# Tuning a minibinder against a phage connector protein

Our target was the phage gp6-like head-tail connector protein, from bacteria.

Target sequence: MSIITLSARKAYLRELTTDLDPPLTVALESASAEVRHFLGFDPETEFGSSDIPSDLAMAAMLLAQVHADAGDPVQNEARRVAAQRLLLPYRTNTGIGGA

Starting binder sequence: MSEAEILRAIREASGPKEVQALIMEGMMRSGTVPLPAALRVFIITMRYDRRMRAARSEEEREEAERRYVRRMKEFYEEFLREMRRRERRRRRRR

Modelled complex:
Amino acid sequence: MSIITLSARKAYLRELTTDLDPPLTVALESASAEVRHFLGFDPETEFGSSDIPSDLAMAAMLLAQVHADAGDPVQNEARRVAAQRLLLPYRTNTGIGGA
Amino acid sequence: MSEAEILRAIREASGPKEVQALIMEGMMRSGTVPLPAALRVFIITMRYDRRMRAARSEEEREEAERRYVRRMKEFYEEFLREMRRRERRRRRRR
């Protein structure tokens, strides 16, 4: 990663964190960890942050809402199920996502 | 729905649930998105949720809803401009 790319990424991340308070930051970190655990790899590392497959980005947003406690239990269960369905084709051990 | 039909529907949408569903569909049709775009949608949505929870009157609820719809429409216009710039770069091979 070039120094210019790293500097731009750090500036962007700082801007996002000034828009987020600690609960939303934790929600995003928890969602990211859940995605990594489900997939067996880190999608940002594999695909880069500029061209993330829309399925993975959507799943991450759904899980971030779950971790931010942004709905009732039924709605949050539906979000988690929907997120897992979006992630499933990308798992390295399913034979479907073959990455 | 085509990209043009989705954009028209988004521009005409008046409610938070409708605009959210249409924007999600438009982003899914892109195939890939920049991670910052997804984070922006999350942030806009969580700010809306907080405003609705804090609202003490129907007027405040309606204002929160109008703000969300406006911010999401502004986001999607910016998102499409960025996606079109990326498509033009891919087609500059001549």

All the structures and binding effects we will discuss were computed, so take them as plausible guesses rather than measurements.

## 1. L35Y

With L35Y in place, predicted binding was far weaker than for the starting design, our first template. Binder L35, in helix 3, lay against target E44 and S49. Tyrosine kept the backbone hydrogen bond to S49 but packed on target E44, I52 and A60. The ring probably fitted this spot poorly, and we kept leucine.

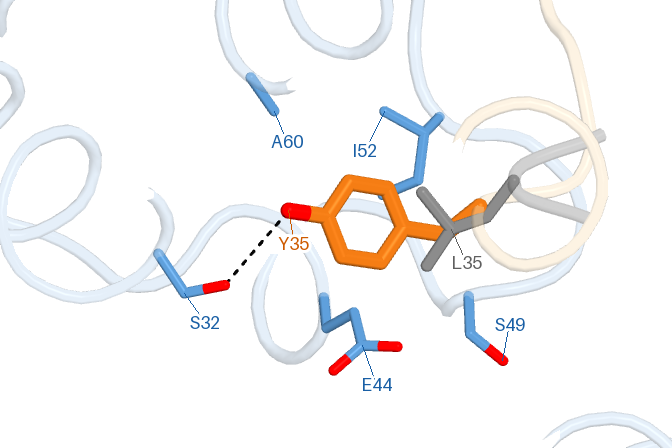
L35Y, with the old side chain in gray, the new one in orange, and target residues including E44, S49, I52 and A60 in blue. Only one of the repeated predictions is pictured each time, with dashes for its possible hydrogen bonds; the discussion ignores those that don't recur across predictions.

## 2. R47Y

R47Y seemed to leave predicted affinity intact. Binder R47, further along helix 3, had formed a salt bridge with target D19, which tyrosine traded for packing against target L16. Either the new contact compensated or the bridge was worth little. The template stayed unchanged.

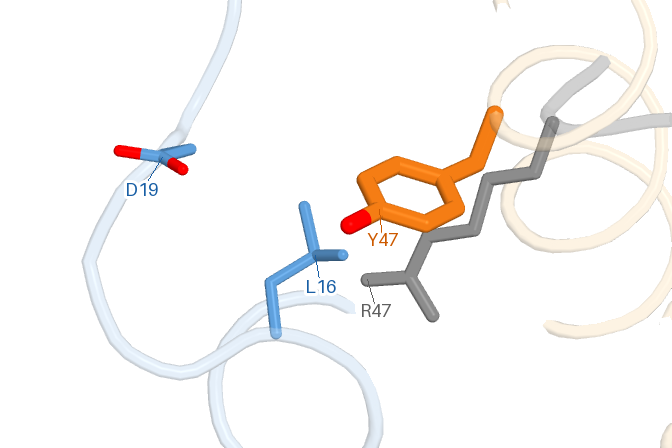
R47Y beside target L16 and D19.

## 3. R47D

In our computational screen, R47D was predicted to strengthen binding. Aspartate gave up the salt bridge to target D19 and made no lasting contact of its own, while binder I43 gained packing on D19. Why would an acid help near another acid? The contacts did not settle that, but both mutants here suggested the bridge was dispensable. R47D became the template.

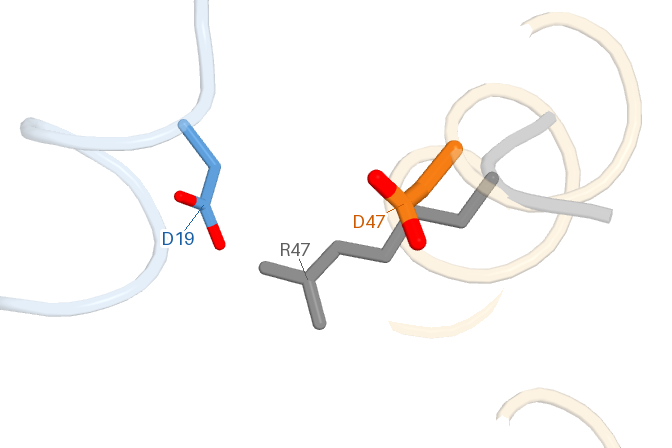
R47D shown with target D19.

## 4. D49V

In the D49V mutant, the modelled association with the target was stronger than in the template. Both side chains at this helix 3 position touched target A70, but with valine, binder F42 and M46 also reached target A68. A nonpolar group presumably suited this alanine patch better than a carboxylate, which is costly to shield from water. We carried R47D+D49V forward as the template.

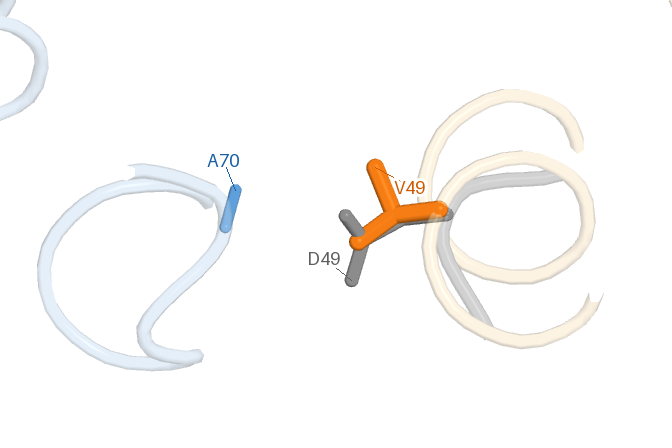
D49V next to target A70.

## 5. V33I

With V33I in place, computed binding was about the same as for the template. This binder loop residue kept its backbone hydrogen bond to target I52 and its packing on target S54. The extra carbon reached target A57 without evident benefit, so valine stayed.

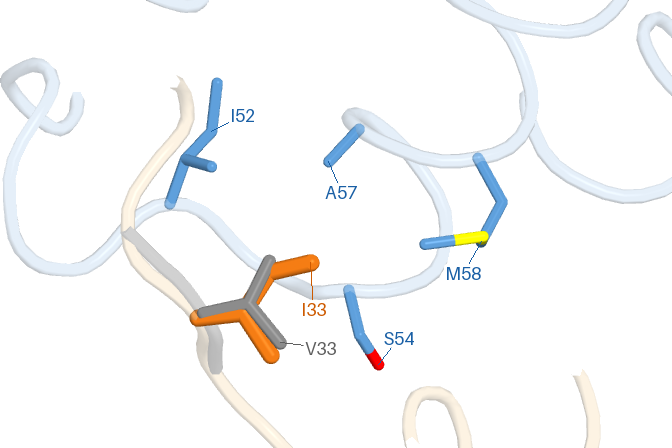
V33I among target I52, S54, A57 and M58.

## 6. L35S

L35S seemed to diminish predicted affinity. Serine hydrogen-bonded to the backbone of target S49 and S50 but lost leucine's packing on target E44 and S49. Binder T32 also slipped off target D51 and P53. Taken with the tyrosine result, this suggested a need for a medium-sized hydrophobic side chain, and we retained leucine.

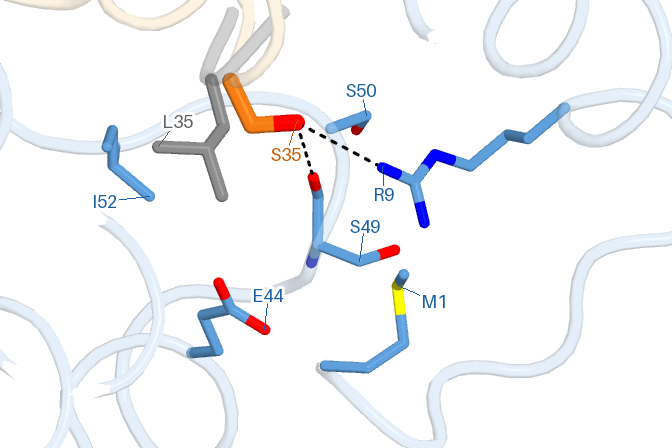
L35S with nearby target residues, including E44, S49 and S50.

## 7. M27N

Our calculations predicted that M27N would weaken binding sharply. This helix 2 residue hydrogen-bonded to target S54 through its backbone both before and after. The losses came elsewhere: binder F42 left target A68, and binder R53 lost its hydrogen bond to the backbone of target A70. Perhaps methionine supported the binder's own fold in a way that short, polar asparagine could not. We dropped the mutation.

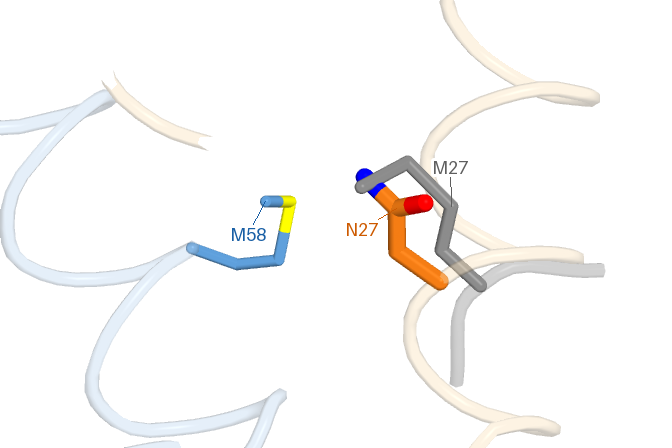
M27N near target M58.

## 8. P36K

In the P36K mutant, predicted binding was about as strong as in the template. Proline, near the start of helix 3, rested on target Y12, and so did lysine, presumably through the hydrocarbon part of its side chain. With nothing gained, proline remained.

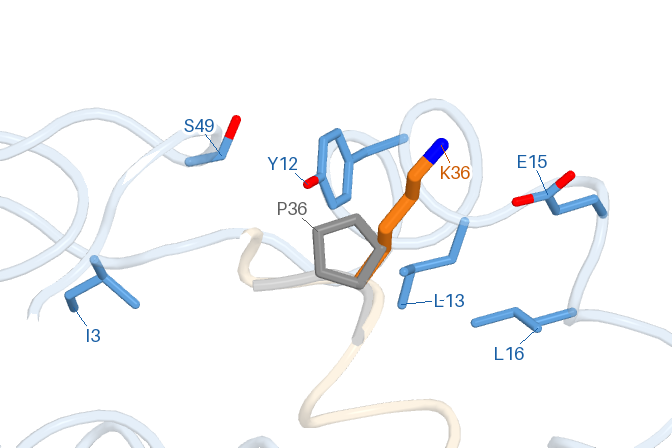
P36K with target Y12 and neighbors including E15 and L16.

## 9. M27Q

With M27Q in place, modelled binding was weaker than for the template. The backbone hydrogen bond to target S54 survived and binder L39 gained contact with target M61, but binder F42 again lost target A68. Glutamine is longer and more comfortable in a helix than asparagine, which might explain the milder penalty. We kept methionine.

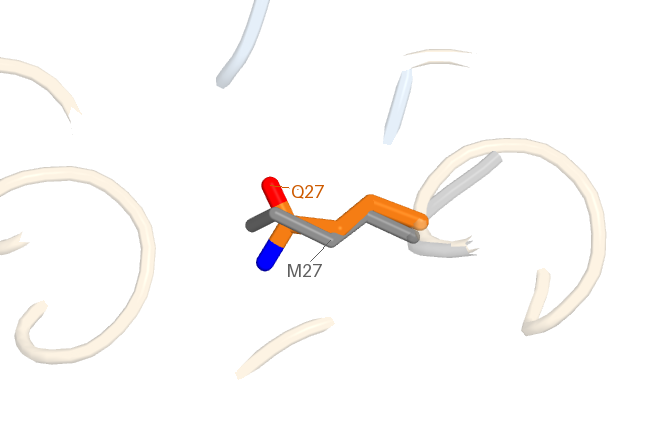
M27Q, with no target residue close enough to be drawn.

## 10. P34G

P34G seemed to cut computed affinity substantially. Like proline, glycine only grazed target S49 and S50 from the binder's loop. Nearby, binder T32 lost its packing on target P53, while binder M24 and S30 picked up contacts with target L62 and S54, respectively. Flexible glycine may have loosened a loop that proline held in shape. Proline stayed.

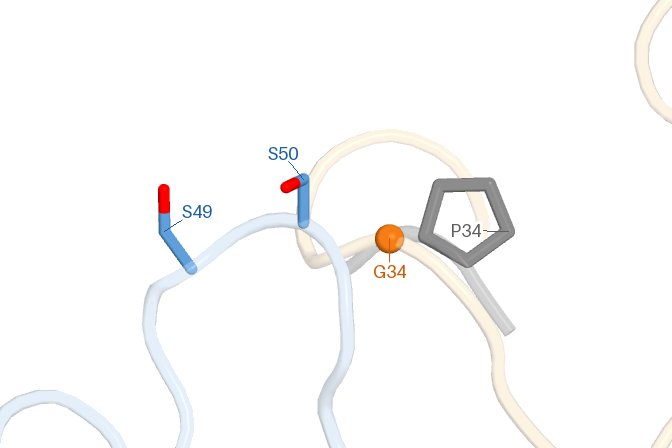
P34G beside target S49 and S50.

## 11. S30K

S30K was predicted to leave binding essentially unchanged. Serine, at the end of helix 2, had only brushed target S54, and lysine found no stable partner. The binder's backbone hydrogen bonds to S54 rearranged, with M28 joining as M27 and T32 let go. We did not adopt it.

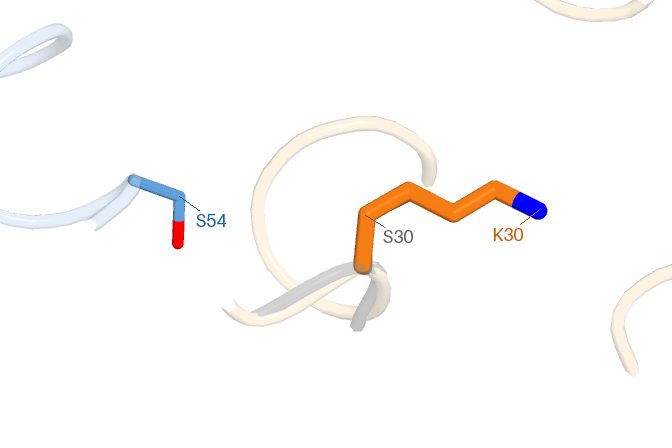
S30K shown with target S54.

## 12. G31N

In the G31N mutant, the computed hold on the target roughly matched the template's. Asparagine preserved this loop position's backbone-to-backbone hydrogen bond with target S54, although other bonds to that serine shifted or disappeared. Glycine thus appeared replaceable, but we kept it.

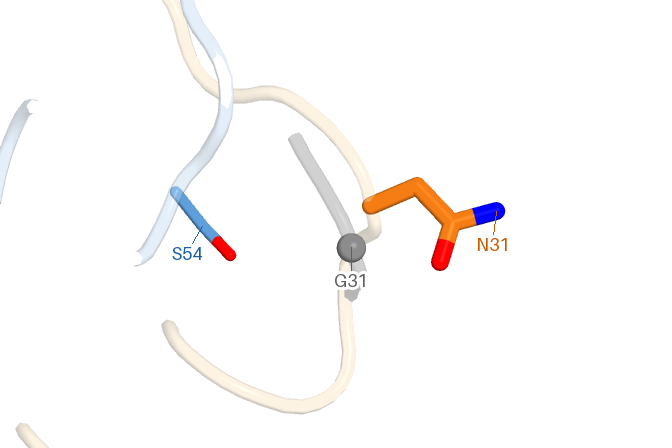
G31N next to target S54.

## 13. M46Q

With M46Q in place, binding was predicted to be weaker than for the template. Methionine, on helix 3, had spanned target L24, A68 and A70, whereas glutamine touched only L24. Binder V49 also lost target A70, and binder R53 exchanged its hydrogen bonds to the target backbone for a salt bridge with target D69. A polar amide probably suited this nonpolar patch poorly, so methionine remained.

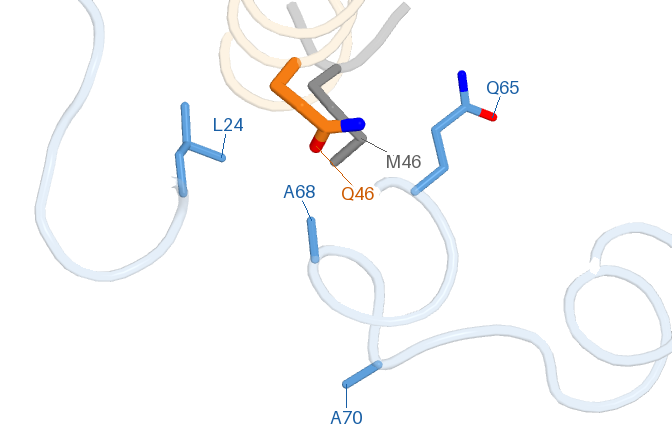
M46Q among target L24, Q65, A68 and A70.

## 14. S30N

S30N appeared to preserve modelled affinity. Where serine had hardly met target S54, asparagine hydrogen-bonded to it through the backbone, while binder M27, G31 and T32 each lost a bond to it. Once more, this network seemed to tolerate reshuffling. The template was unchanged.

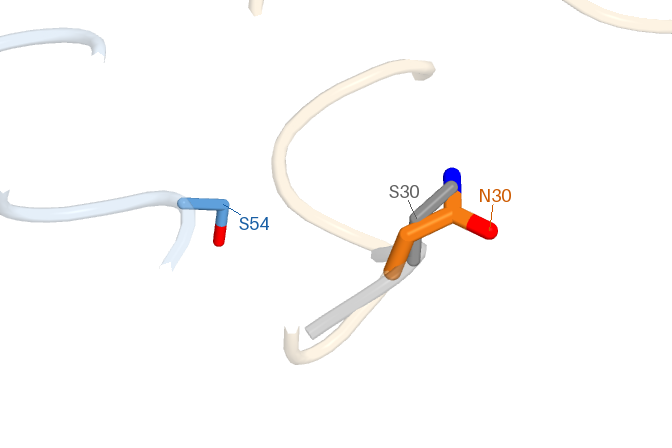
S30N beside target S54.

## 15. R53K

In our screen, R53K was predicted to make little difference to binding. From helix 3, arginine had hydrogen-bonded to the backbone of target D69 and A70. Lysine, also long and positive, kept only the bond to D69, which apparently sufficed. We stayed with arginine.

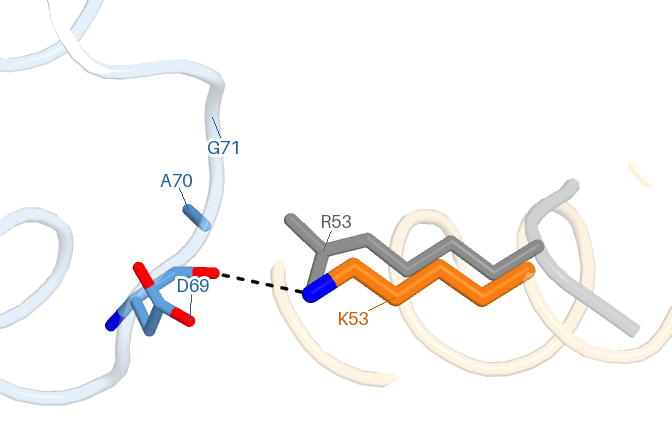
R53K with target D69, A70 and G71.

## 16. V49E

In the V49E mutant, the predicted interaction was weaker than in the template. Valine had packed on target A70, but glutamate merely skimmed target A70 and R79. Binder F42 and M46 lost target A68, and binder R53 lost its bond to A70. Returning to an acid undid the packing gained with D49V, supporting a nonpolar preference here. We kept valine.

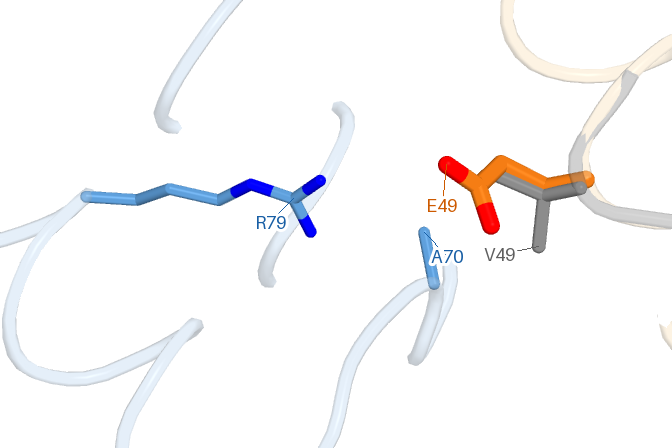
V49E near target A70 and R79.

## 17. V49I

With V49I in place, expected binding was about level with the template's. Isoleucine sat on target A70 as valine had, and binder R53 added packing there. Either branched hydrophobic residue seemed adequate, so valine stayed.

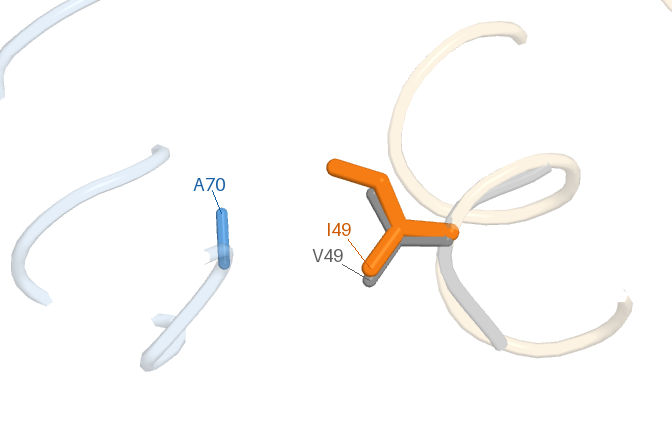
V49I beside target A70.

## 18. I43L

I43L seemed to leave computed affinity where it was. At this helix 3 position, both isomers packed against target L16, D19 and L20. The site appeared indifferent to where the side chain branched, and we retained isoleucine.

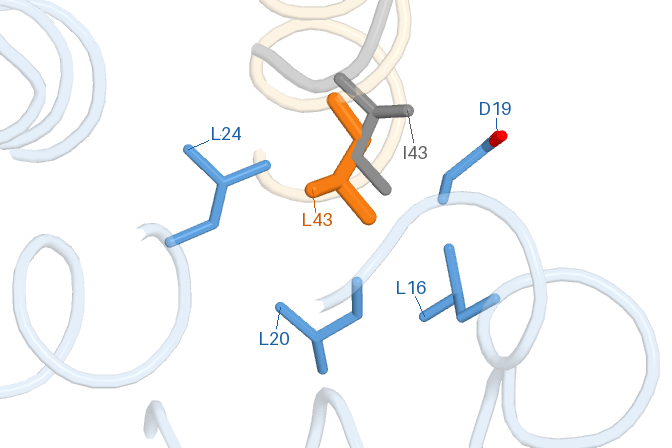
I43L among target L16, D19, L20 and L24.

## 19. P34L

P34L was predicted to weaken binding greatly. Yet leucine packed on target S50, which proline had scarcely reached, so the contacts did not explain the loss. Since glycine also fared badly, the likelier cause was losing proline's restraint on the loop backbone. We kept proline.

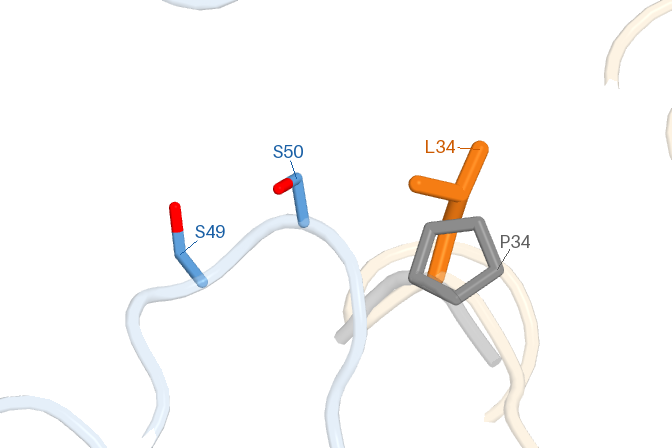
P34L next to target S49 and S50.

## What the predictions favored

The best design was R47D+D49V, predicted to bind far better than the starting one.

Final binder sequence: MSEAEILRAIREASGPKEVQALIMEGMMRSGTVPLPAALRVFIITMDYVRRMRAARSEEEREEAERRYVRRMKEFYEEFLREMRRRERRRRRRR

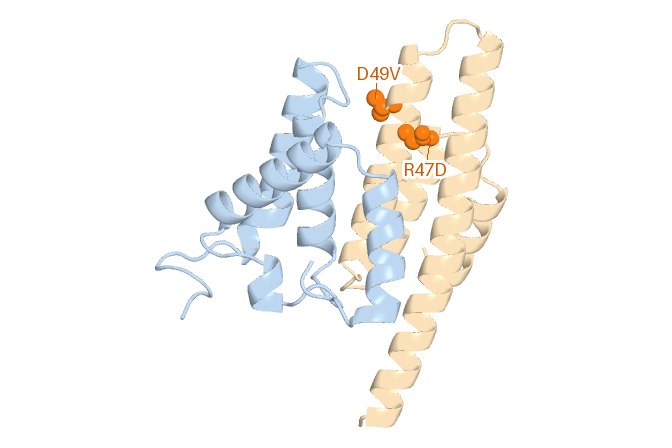
The final complex, with the target in pale blue, the binder in pale orange and the R47D+D49V side chains as orange spheres.

So what did this target want from a binder? The predictions favored a hydrophobic face on helix 3, where binder L39, F42, I43 and M46 covered the target's leucines 16, 20, 24 and 28 and alanines 64, 68 and 70. Valine or isoleucine at binder position 49 extended that face, and aspartate at 47 outperformed arginine despite having no steady partner.

They also favored a binder loop whose backbone bonded to target I52 and S54, with proline at 34, leucine at 35 and methionine at 27 probably supporting it. Binder M24 and M28 packed around target M58, while binder R50 paired with target D21, and binder R86 and R90 with target D51. These residues, like L39 and F42, were never mutated, so their importance rested on contacts alone.

Binder positions 30, 31, 33, 36, 43 and 53 tolerated the substitutions tried. What the predictions argued against was replacing P34, putting polar amides at 27 or 46, placing an acid at 49, or swapping L35 for a bulky aromatic or a small polar residue.